How does a small helical protein grip a surface made mostly of loops, where charged side chains lie among greasy and aromatic ones? Covering the nonpolar groups is favorable, but any polar group buried alongside them needs a partner to replace the water it loses. The target posing this problem is a hypothetical protein from Burkholderiaceae, possibly just one domain of it.

Target sequence: MQTCALPPDGTSIFAGMADVALVMPNGHHSIHLRYEGEPPHGDSYHAIWIDGVRAPGYAWGCRFACTMDSRFLAMSWMGKLLERRTTVFDLVERRYFVLPFYMDDFRFRWPRLESVAAPFEGRSYEFDGTEVWREY

Starting 78-residue minibinder: SQREKSERIAEFVLEFLRERGFKESVVEYFREYLYEMVDAGISPENILDNVYINLTKELSSEEAKKAYKKFLKFLKSQ

Backbone model:
Amino acid sequence: MQTCALPPDGTSIFAGMADVALVMPNGHHSIHLRYEGEPPHGDSYHAIWIDGVRAPGYAWGCRFACTMDSRFLAMSWMGKLLERRTTVFDLVERRYFVLPFYMDDFRFRWPRLESVAAPFEGRSYEFDGTEVWREY
Amino acid sequence: SQREKSERIAEFVLEFLRERGFKESVVEYFREYLYEMVDAGISPENILDNVYINLTKELSSEEAKKAYKKFLKFLKSQ
């Protein structure tokens, strides 16, 4: 199993093809990704455990970023198979929010998560407290 | 319908690949993937995001982005 540190400045990392433990900037939380395979099409995907709890969906797309305070974790994700999403987990309240679109690569500048994939599609999301989070 | 848009997008992408002279094995890979997504009810926009990611395996980053923009323009015209 590999251990990958998430940058405190909100830039993403790529982590795929093996079991992975993500290390948050504050050193808290246990985040484990269990490699599930490589489908004939698409990226490898991982089952997700956060603080010992199986989190919804799968990490798919192998990109991860977090906020400096280590509260929010963004990942390339799917709930419905083959549907690429970007999902943010609130590790303090144990809830998640699925963005209405996909970002190929992203950076947290809380309260904003923005695409860094060029060309910029204008894809960014600003958290303003109106989001309907789901508990996990 | 969304399915009809997705099918038109899929055929547009495949035509692009043939015009660029991609090997038949690459065209067939994309065909299988595109129609798997169509049958799964994946939105046309999400299909193109998947296409972009896979095109970076076959084209330079700049060429893949240019193709992606072309596909988005086509989608918006539908």
């Amino acid at each position: 199993m590999q251990t990958c540190a998430l940058p405190p400045d909100g830039t993403s990392i790529f982590a795929g093809m093996a079991d992975v433990a993500l290390v948050m900037p504050n050193g808290h939380h246990s985040i484990h990704l269990r490699y599930e395979g490589e489908p004939p099409h698409g990226d490898s995907y991982h089952a997700i455990w956060i603080d010992g709890v199986r989190a919804p969906g799968y990490a798919w797309g192998c990109r991860f970023a977090c906020t400096m305070d280590s509260r929010f974790l963004a990942m390339s994700w799917m709930g419905k198979l083959l549907e690429r999403r970007t999902t943010v987990f609130d590790l303090v309240e144990r809830r998640y929010f699925v963005l209405p679109f996909y970002m190929d690569d992203f950076r947290f500048r809380w309260p904003r998560l923005e695409s860094v994939a060029a060309p910029f599609e204008g894809r960014s999301y600003e958290f303003d407290g109106t989001e309907v989070w789901r508990e996990y | 319908s969304q399915r009809e848009k997705s099918e038109r997008i899929a055929e547009f992408v495949l035509e692009f690949l043939r015009e660029r002279g991609f090997k038949e094995s690459v065209v067939e890979y994309f065909r299988e993937y595109l129609y798997e997504m169509v049958d799964a009810g994946i939105s046309p926009e999400n299909i193109l995001d998947n296409v972009y990611i896979n095109l970076t395996k076959e084209l330079s980053s700049e060429e893949a982005k240019k193709a992606y923009k072309k596909f988005l323009k086509f989608l918006k015209s539908q």

All structures and mutation effects here are computed predictions, not measurements. Each mutant differs at one binder position from the parent sequence, meaning the best design so far.

## Lysine at position 53

Is Ile53→Lys predicted to be deleterious to binding? Yes, severely. From helix 3, Ile53 rests against the target's Arg84, Tyr102 and Asp104, whereas the mutant has no reliable docked structure. Lysine might pair with Asp104, but it also brings positive charge toward Arg84, and this spot probably prefers a nonpolar group.

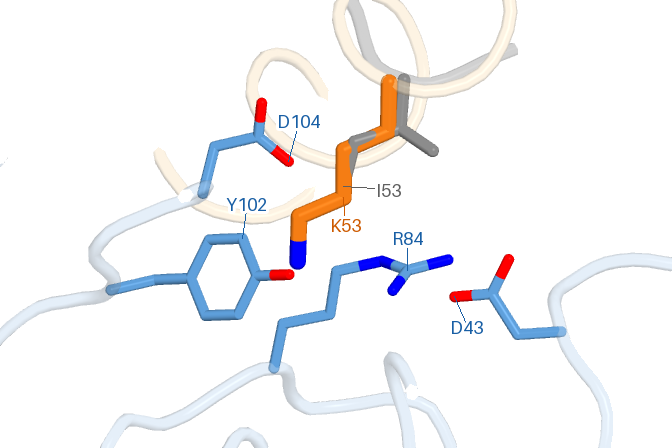
Ile53→Lys overlaid on the parent's pose near target Arg84, Tyr102 and Asp104, with the old side chain gray, the new one orange and target residues blue. The close-ups each come from a single predicted structure, whose polar contacts are dashed; some don't hold up in repeat predictions, and the text doesn't count them.

## Serine at position 50

Is Asn50→Ser a predicted upgrade over the parent sequence? No, it is a steep downgrade. Asn50, also on helix 3, lies against the target's Arg84 and hydrogen-bonds to it. Serine is polar too, but perhaps too short to do the same job, and the mutant cannot be placed with confidence.

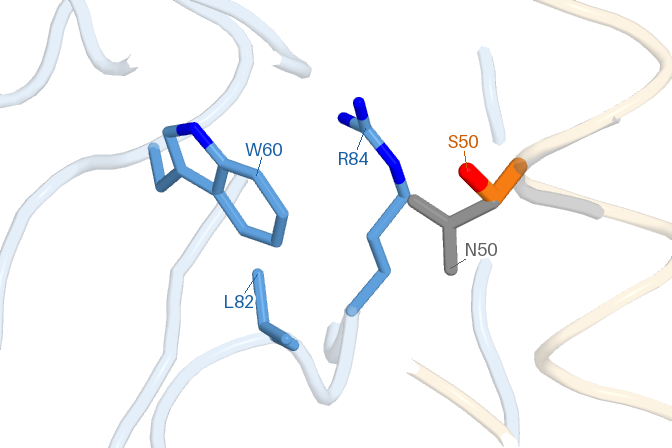
Asn50→Ser overlaid on the parent's pose beside target Trp60, Leu82 and Arg84.

## Arginine at position 40

Is predicted binding lost with Ala40→Arg? No, it is gained. Ala40, on helix 2, makes a backbone hydrogen bond to the target's Lys80. Arginine instead lies against target Leu81 and Leu82, and binder Met37 replaces Ile42 in touching Leu82. Arginine's long hydrocarbon stem can cover leucines while its charged tip stays in water, which may explain the gain. This mutant becomes the parent sequence.

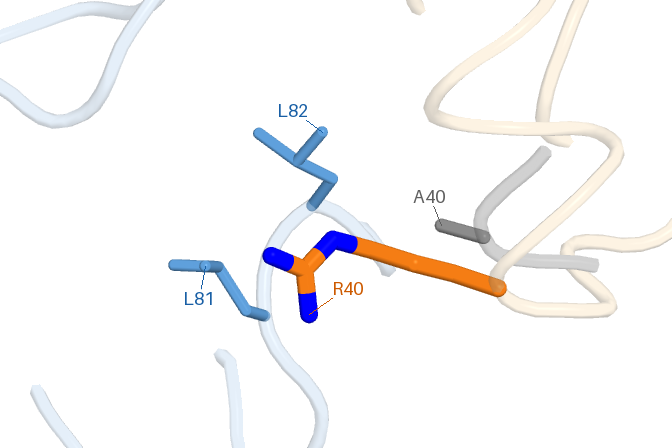
Ala40→Arg with target Leu81 and Leu82.

## Serine at 50, with Arg40 present

Does Asn50→Ser confer improved recognition in this new background? No, predicted recognition again worsens sharply, with no dependable pose. Asn50 now hydrogen-bonds to the backbone of target Leu82 as well as to Arg84. An amide can donate and accept at once, a bridge that serine's small hydroxyl is unlikely to reproduce.

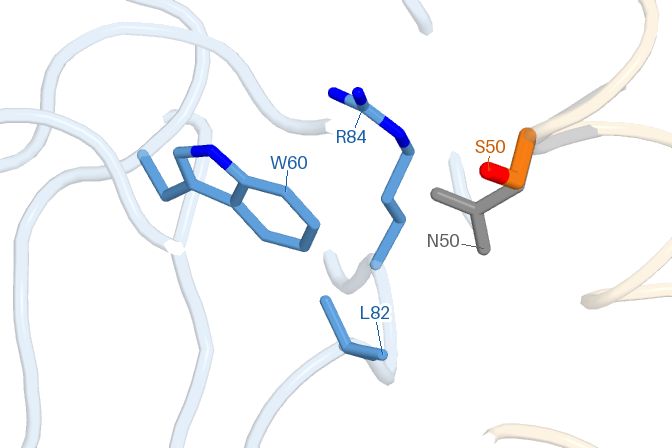
Asn50→Ser overlaid on the Arg40 parent's pose near target Trp60, Leu82 and Arg84.

## Arginine at position 36

Is predicted binding preserved, improved or reduced following Glu36→Arg? It is greatly reduced. Glu36, on helix 2, leans on the target's Leu82, and the mutant's docking is uncertain. That contact alone does not explain the loss, though reversing the charge one turn from the binder's Arg40 could be unfavorable.

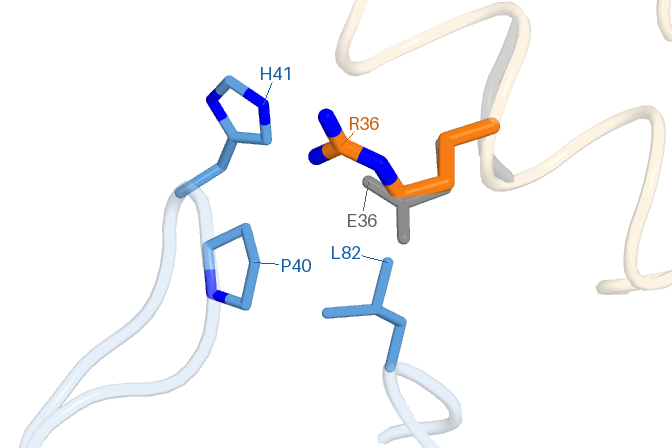
Glu36→Arg overlaid on the parent's pose near target Pro40, His41 and Leu82.

## Lysine at position 40

Is Arg40→Lys deleterious in the model? Yes, strongly. Lysine keeps the charge and the contact with target Leu82 but loses Leu81. Arginine's longer reach and flat tip may matter, although alanine also misses Leu81, so this contact hardly explains so large a drop.

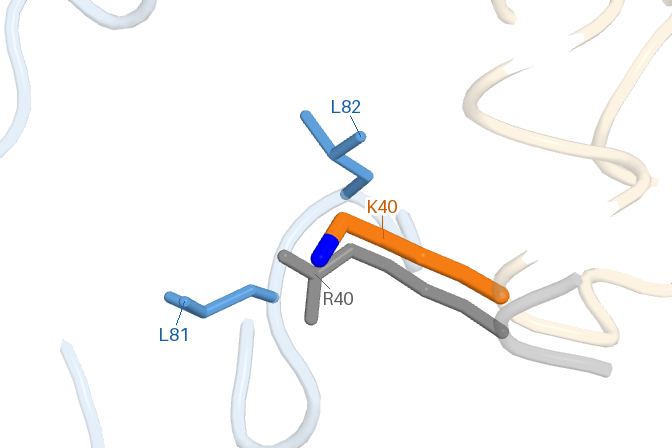
Arg40→Lys with target Leu81 and Leu82.

## Glutamine at position 45

Is Glu45→Gln an upgrade for predicted binding? No, it is a sideways move, and the parent sequence stays. Glu45, on helix 3, forms a salt bridge with the target's Arg123, which glutamine only grazes. The bridge seems dispensable, perhaps because binder Asp49 can also pair with that arginine.

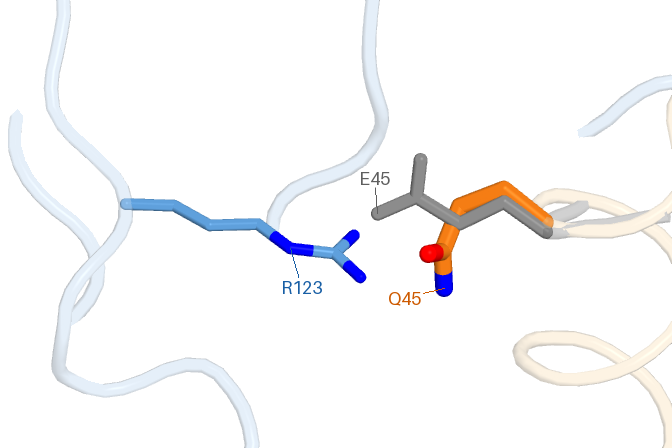
Glu45→Gln with target Arg123.

## Leucine at position 50

Is binding lost with Asn50→Leu? Yes, predicted binding declines steeply, and no convincing complex emerges. Leucine is close to asparagine in size, but its side chain cannot hydrogen-bond to target Arg84 or the Leu82 backbone. Filling the space is apparently not enough.

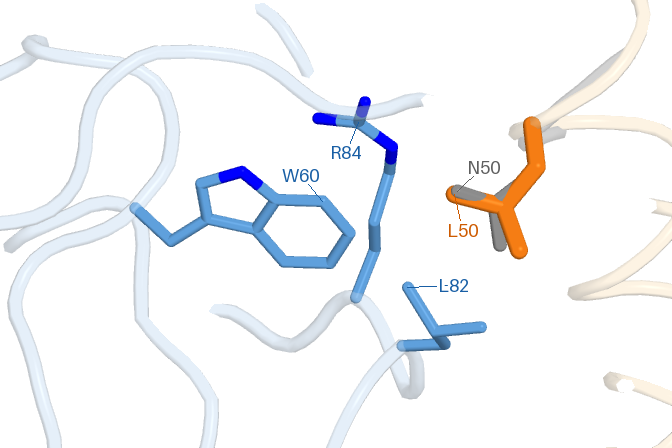
Asn50→Leu overlaid on the parent's pose beside target Trp60, Leu82 and Arg84.

## Valine at position 42

Does Ile42→Val confer improved recognition? No, predicted recognition worsens. In the loop between helices 2 and 3, Ile42 touches the target's Lys80 and Glu83, while valine touches Leu82 instead. On helix 4, binder Lys65 also loses target Ala118 and Pro119, and binder Tyr68 loses target Phe120. Removing one carbon may change how the whole binder sits.

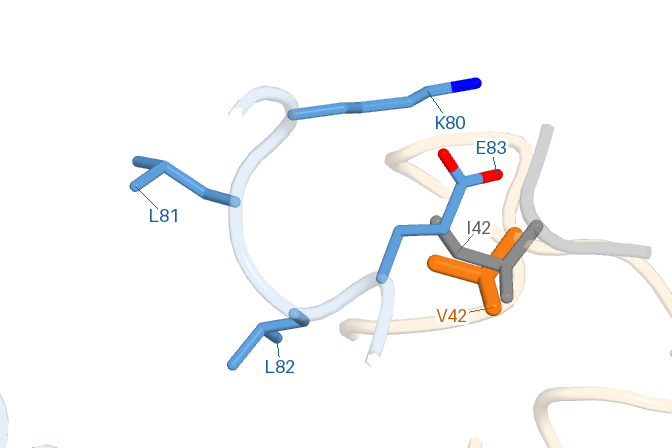
Ile42→Val with target Lys80, Leu81, Leu82 and Glu83.

## Arginine at position 52

Is binding preserved, improved or reduced following Tyr52→Arg? It is much reduced in the prediction, leaving the pose unresolved. Tyr52, on helix 3, lies against the target's Pro119 and Phe120. Aromatic rings pack well on both, and a flexible, charged side chain is probably a poor substitute.

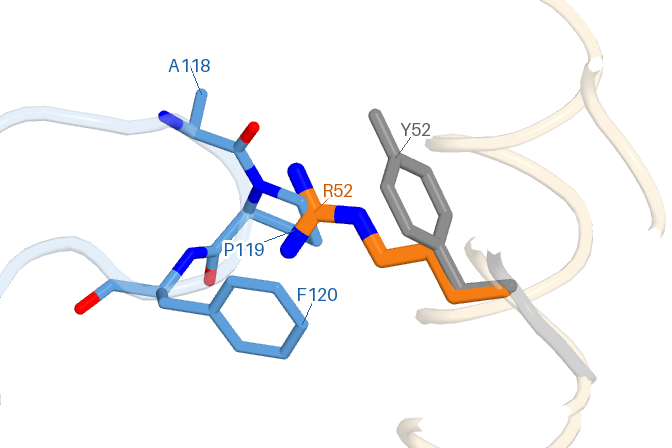
Tyr52→Arg overlaid on the parent's pose near target Ala118, Pro119 and Phe120.

## Aspartate at position 54

Is Asn54→Asp deleterious to binding? No, it is predicted to be advantageous. Asn54, on helix 3, hydrogen-bonds to the backbone of target His41, whereas aspartate merely brushes target Gly42. Meanwhile binder Tyr29 gains a backbone hydrogen bond to that histidine, and binder Ile42 regains target Leu82. The benefit may therefore come indirectly, from neighbors settling into place. The mutation joins Arg40 in the parent sequence.

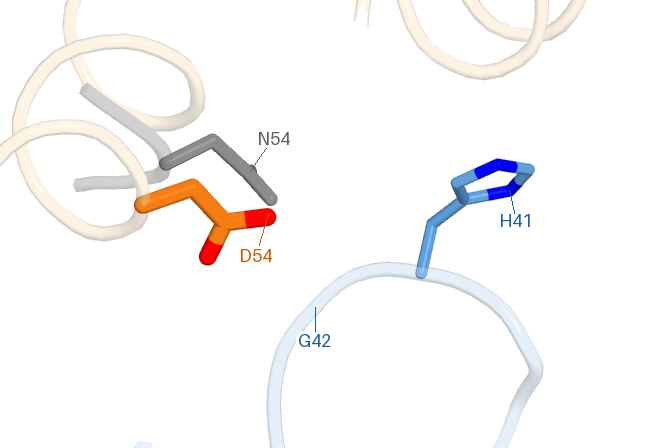
Asn54→Asp with target His41 and Gly42.

## Glutamate at position 53

Is Ile53→Glu an upgrade over this parent? No, it is a major predicted downgrade, without a trustworthy pose. Ile53 here contacts only the target's Arg84, seemingly an inviting partner for glutamate, but target Asp104 is also close. Since both lysine and glutamate fare badly, burying either charge here is probably costly.

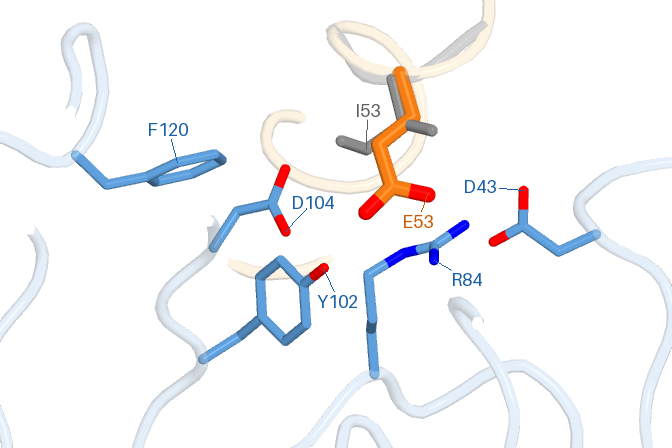
Ile53→Glu overlaid on the parent's pose near target Arg84, Tyr102, Asp104 and Phe120.

## Glutamate at position 69

Is predicted binding lost with Lys69→Glu? No, it is preserved, though the mutation is not kept. Neither residue at this helix 4 position touches the target consistently, which likely explains the tolerance. Elsewhere, binder Ile53 picks up target Phe120, while binder Lys65 and Tyr68 release target Pro119.

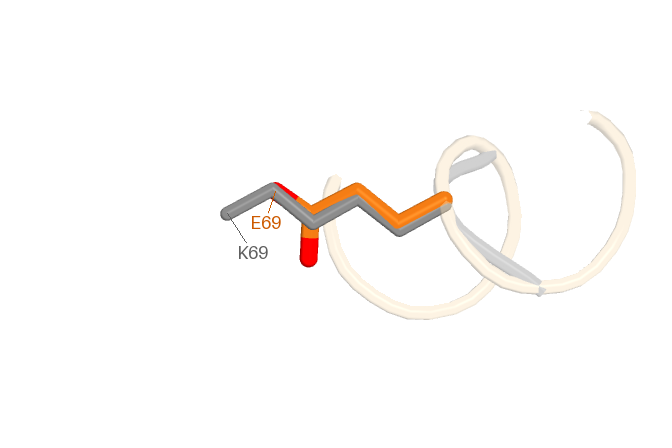
Lys69→Glu with the old binder overlaid on the new pose and no target residue near enough to draw.

## Tyrosine at position 50

Does Asn50→Tyr confer improved recognition? No, modelled recognition is far worse and the docking is doubtful. Tyrosine can hydrogen-bond, but its hydroxyl sits beyond a bulky ring, probably misplaced for target Leu82 and Arg84. Together with serine and leucine, it suggests that both asparagine's size and its polarity matter.

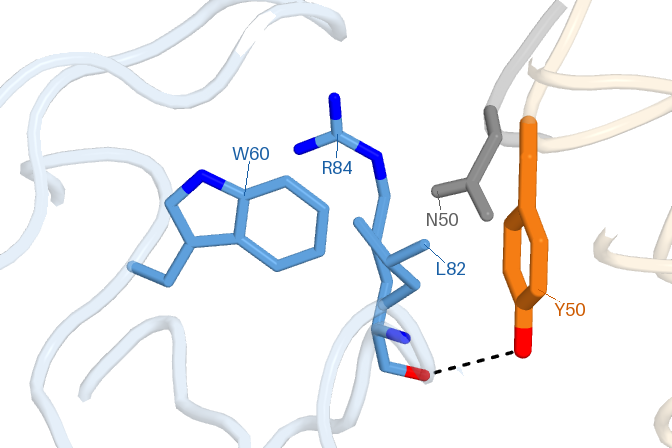
Asn50→Tyr with target Trp60, Leu82 and Arg84.

## Arginine at position 33

Is predicted binding preserved, improved or reduced following Tyr33→Arg? It is sharply reduced, and the mutant finds no clear seat. From helix 2, Tyr33 spans the target's His41 and Leu82, touching two separate loops. Arginine gives up that ring and may put unwelcome positive charge near target Arg84.

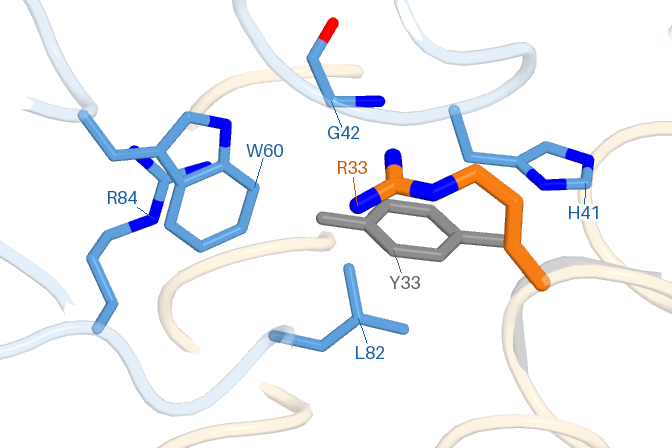
Tyr33→Arg overlaid on the parent's pose near target His41, Leu82 and Arg84.

## Methionine at position 41

Is Gly41→Met predicted to be deleterious? No, it is neutral, so glycine stays. The binder's loop residue Gly41 scarcely meets target Lys80, while methionine makes a backbone hydrogen bond to it. Binder Asp54 also gains a bond to the backbone of target Gly42. Extra hydrogen bonds need not help, perhaps because they only replace bonds to water.

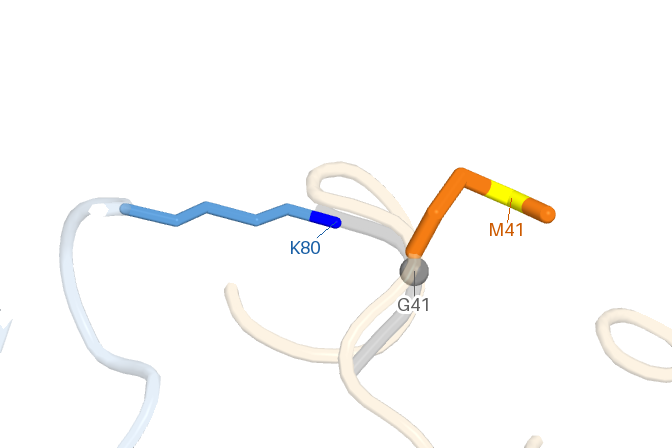
Gly41→Met with target Lys80.

## Methionine at position 53

Is Ile53→Met an upgrade in predicted binding? No, it is a sideways move, and isoleucine remains. Methionine keeps the contact with target Arg84 and adds Tyr102, Asp104 and Phe120. Set against lysine and glutamate, this suggests that nonpolar character matters more here than exact shape or wider contact.

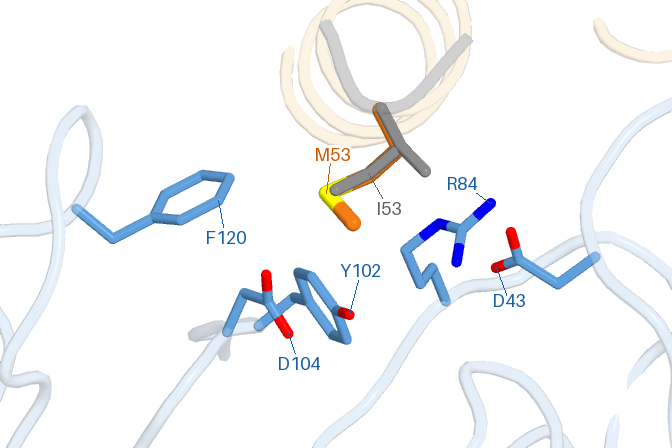
Ile53→Met with target Arg84, Tyr102, Asp104 and Phe120.

## Alanine at position 65

Is binding lost with Lys65→Ala? No, it is preserved in the model, and the parent sequence is unchanged. Lys65, on helix 4, rests on the target's Pro119, which alanine hardly reaches. That contact appears to contribute little.

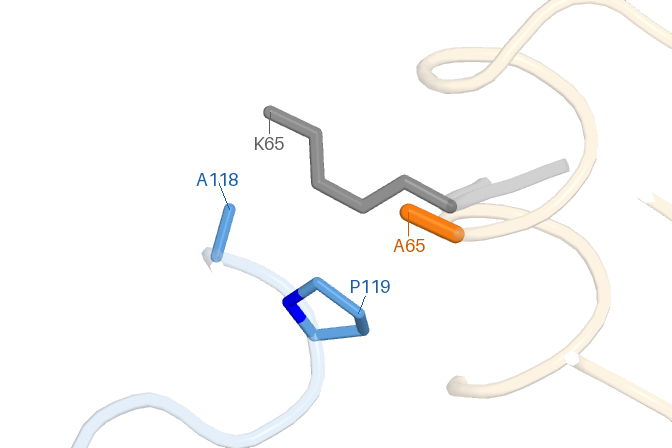
Lys65→Ala with target Ala118 and Pro119.

## Threonine at position 29

Does Tyr29→Thr confer improved recognition? No, predicted recognition is essentially unaffected, and the mutation is set aside. On helix 2, threonine keeps tyrosine's packing and backbone hydrogen bond with target His41, and swaps a bond to the target's Gly42 backbone for another to the histidine. Binder Phe30 and Asp54 also engage His41, possibly compensating for the missing ring.

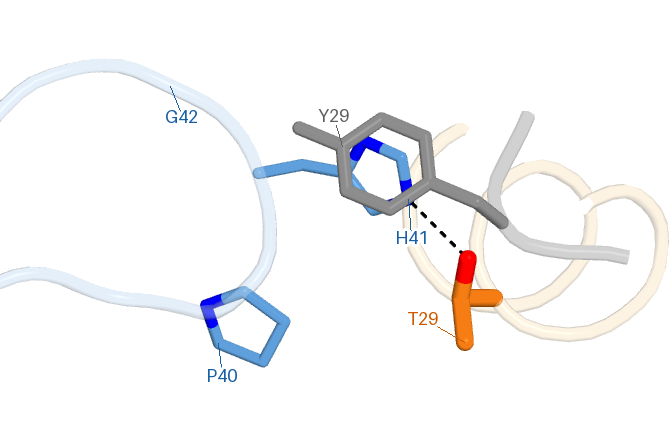
Tyr29→Thr with target Pro40, His41 and Gly42.

## What this target wants

The best design carries Ala40→Arg and Asn54→Asp. It has a confidently modelled interface and is predicted to bind far better than the starting sequence.

Final sequence: SQREKSERIAEFVLEFLRERGFKESVVEYFREYLYEMVDRGISPENILDNVYIDLTKELSSEEAKKAYKKFLKFLKSQ

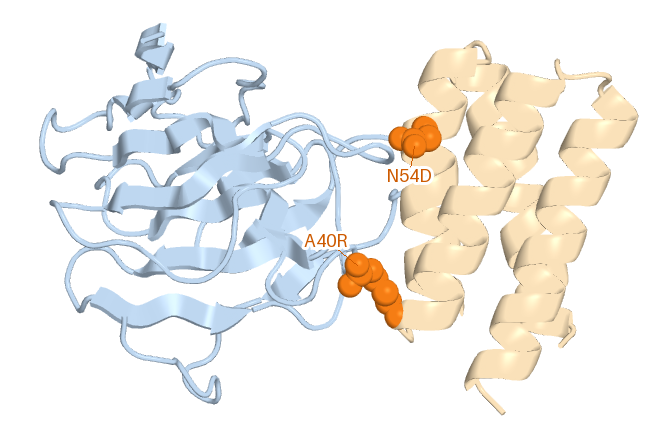
The final complex, with the target pale blue, the binder pale orange and the side chains changed from the start as orange spheres.

The predictions favor a binder built around the target's loop from Lys80 to Arg84. Binder Asn50 supplies a compact amide linking the Leu82 backbone to Arg84, and position 53 needs a nonpolar side chain, isoleucine or methionine, against that arginine. Binder Arg40 covers target Leu81 and Leu82, supported by Glu36 and Ile42. On either side, the predictions favor aromatic rings: Tyr33 against target His41 and Leu82, and Tyr52 against target Pro119 and Phe120. At binder position 54, aspartate is preferred to asparagine.

Binder positions 29, 41, 45, 65 and 69 tolerate the substitutions tried. The changes to avoid, by these predictions, are replacing Asn50, putting a charge at 53, introducing arginine at 33, 36 or 52, and making the seemingly mild swaps Arg40→Lys and Ile42→Val.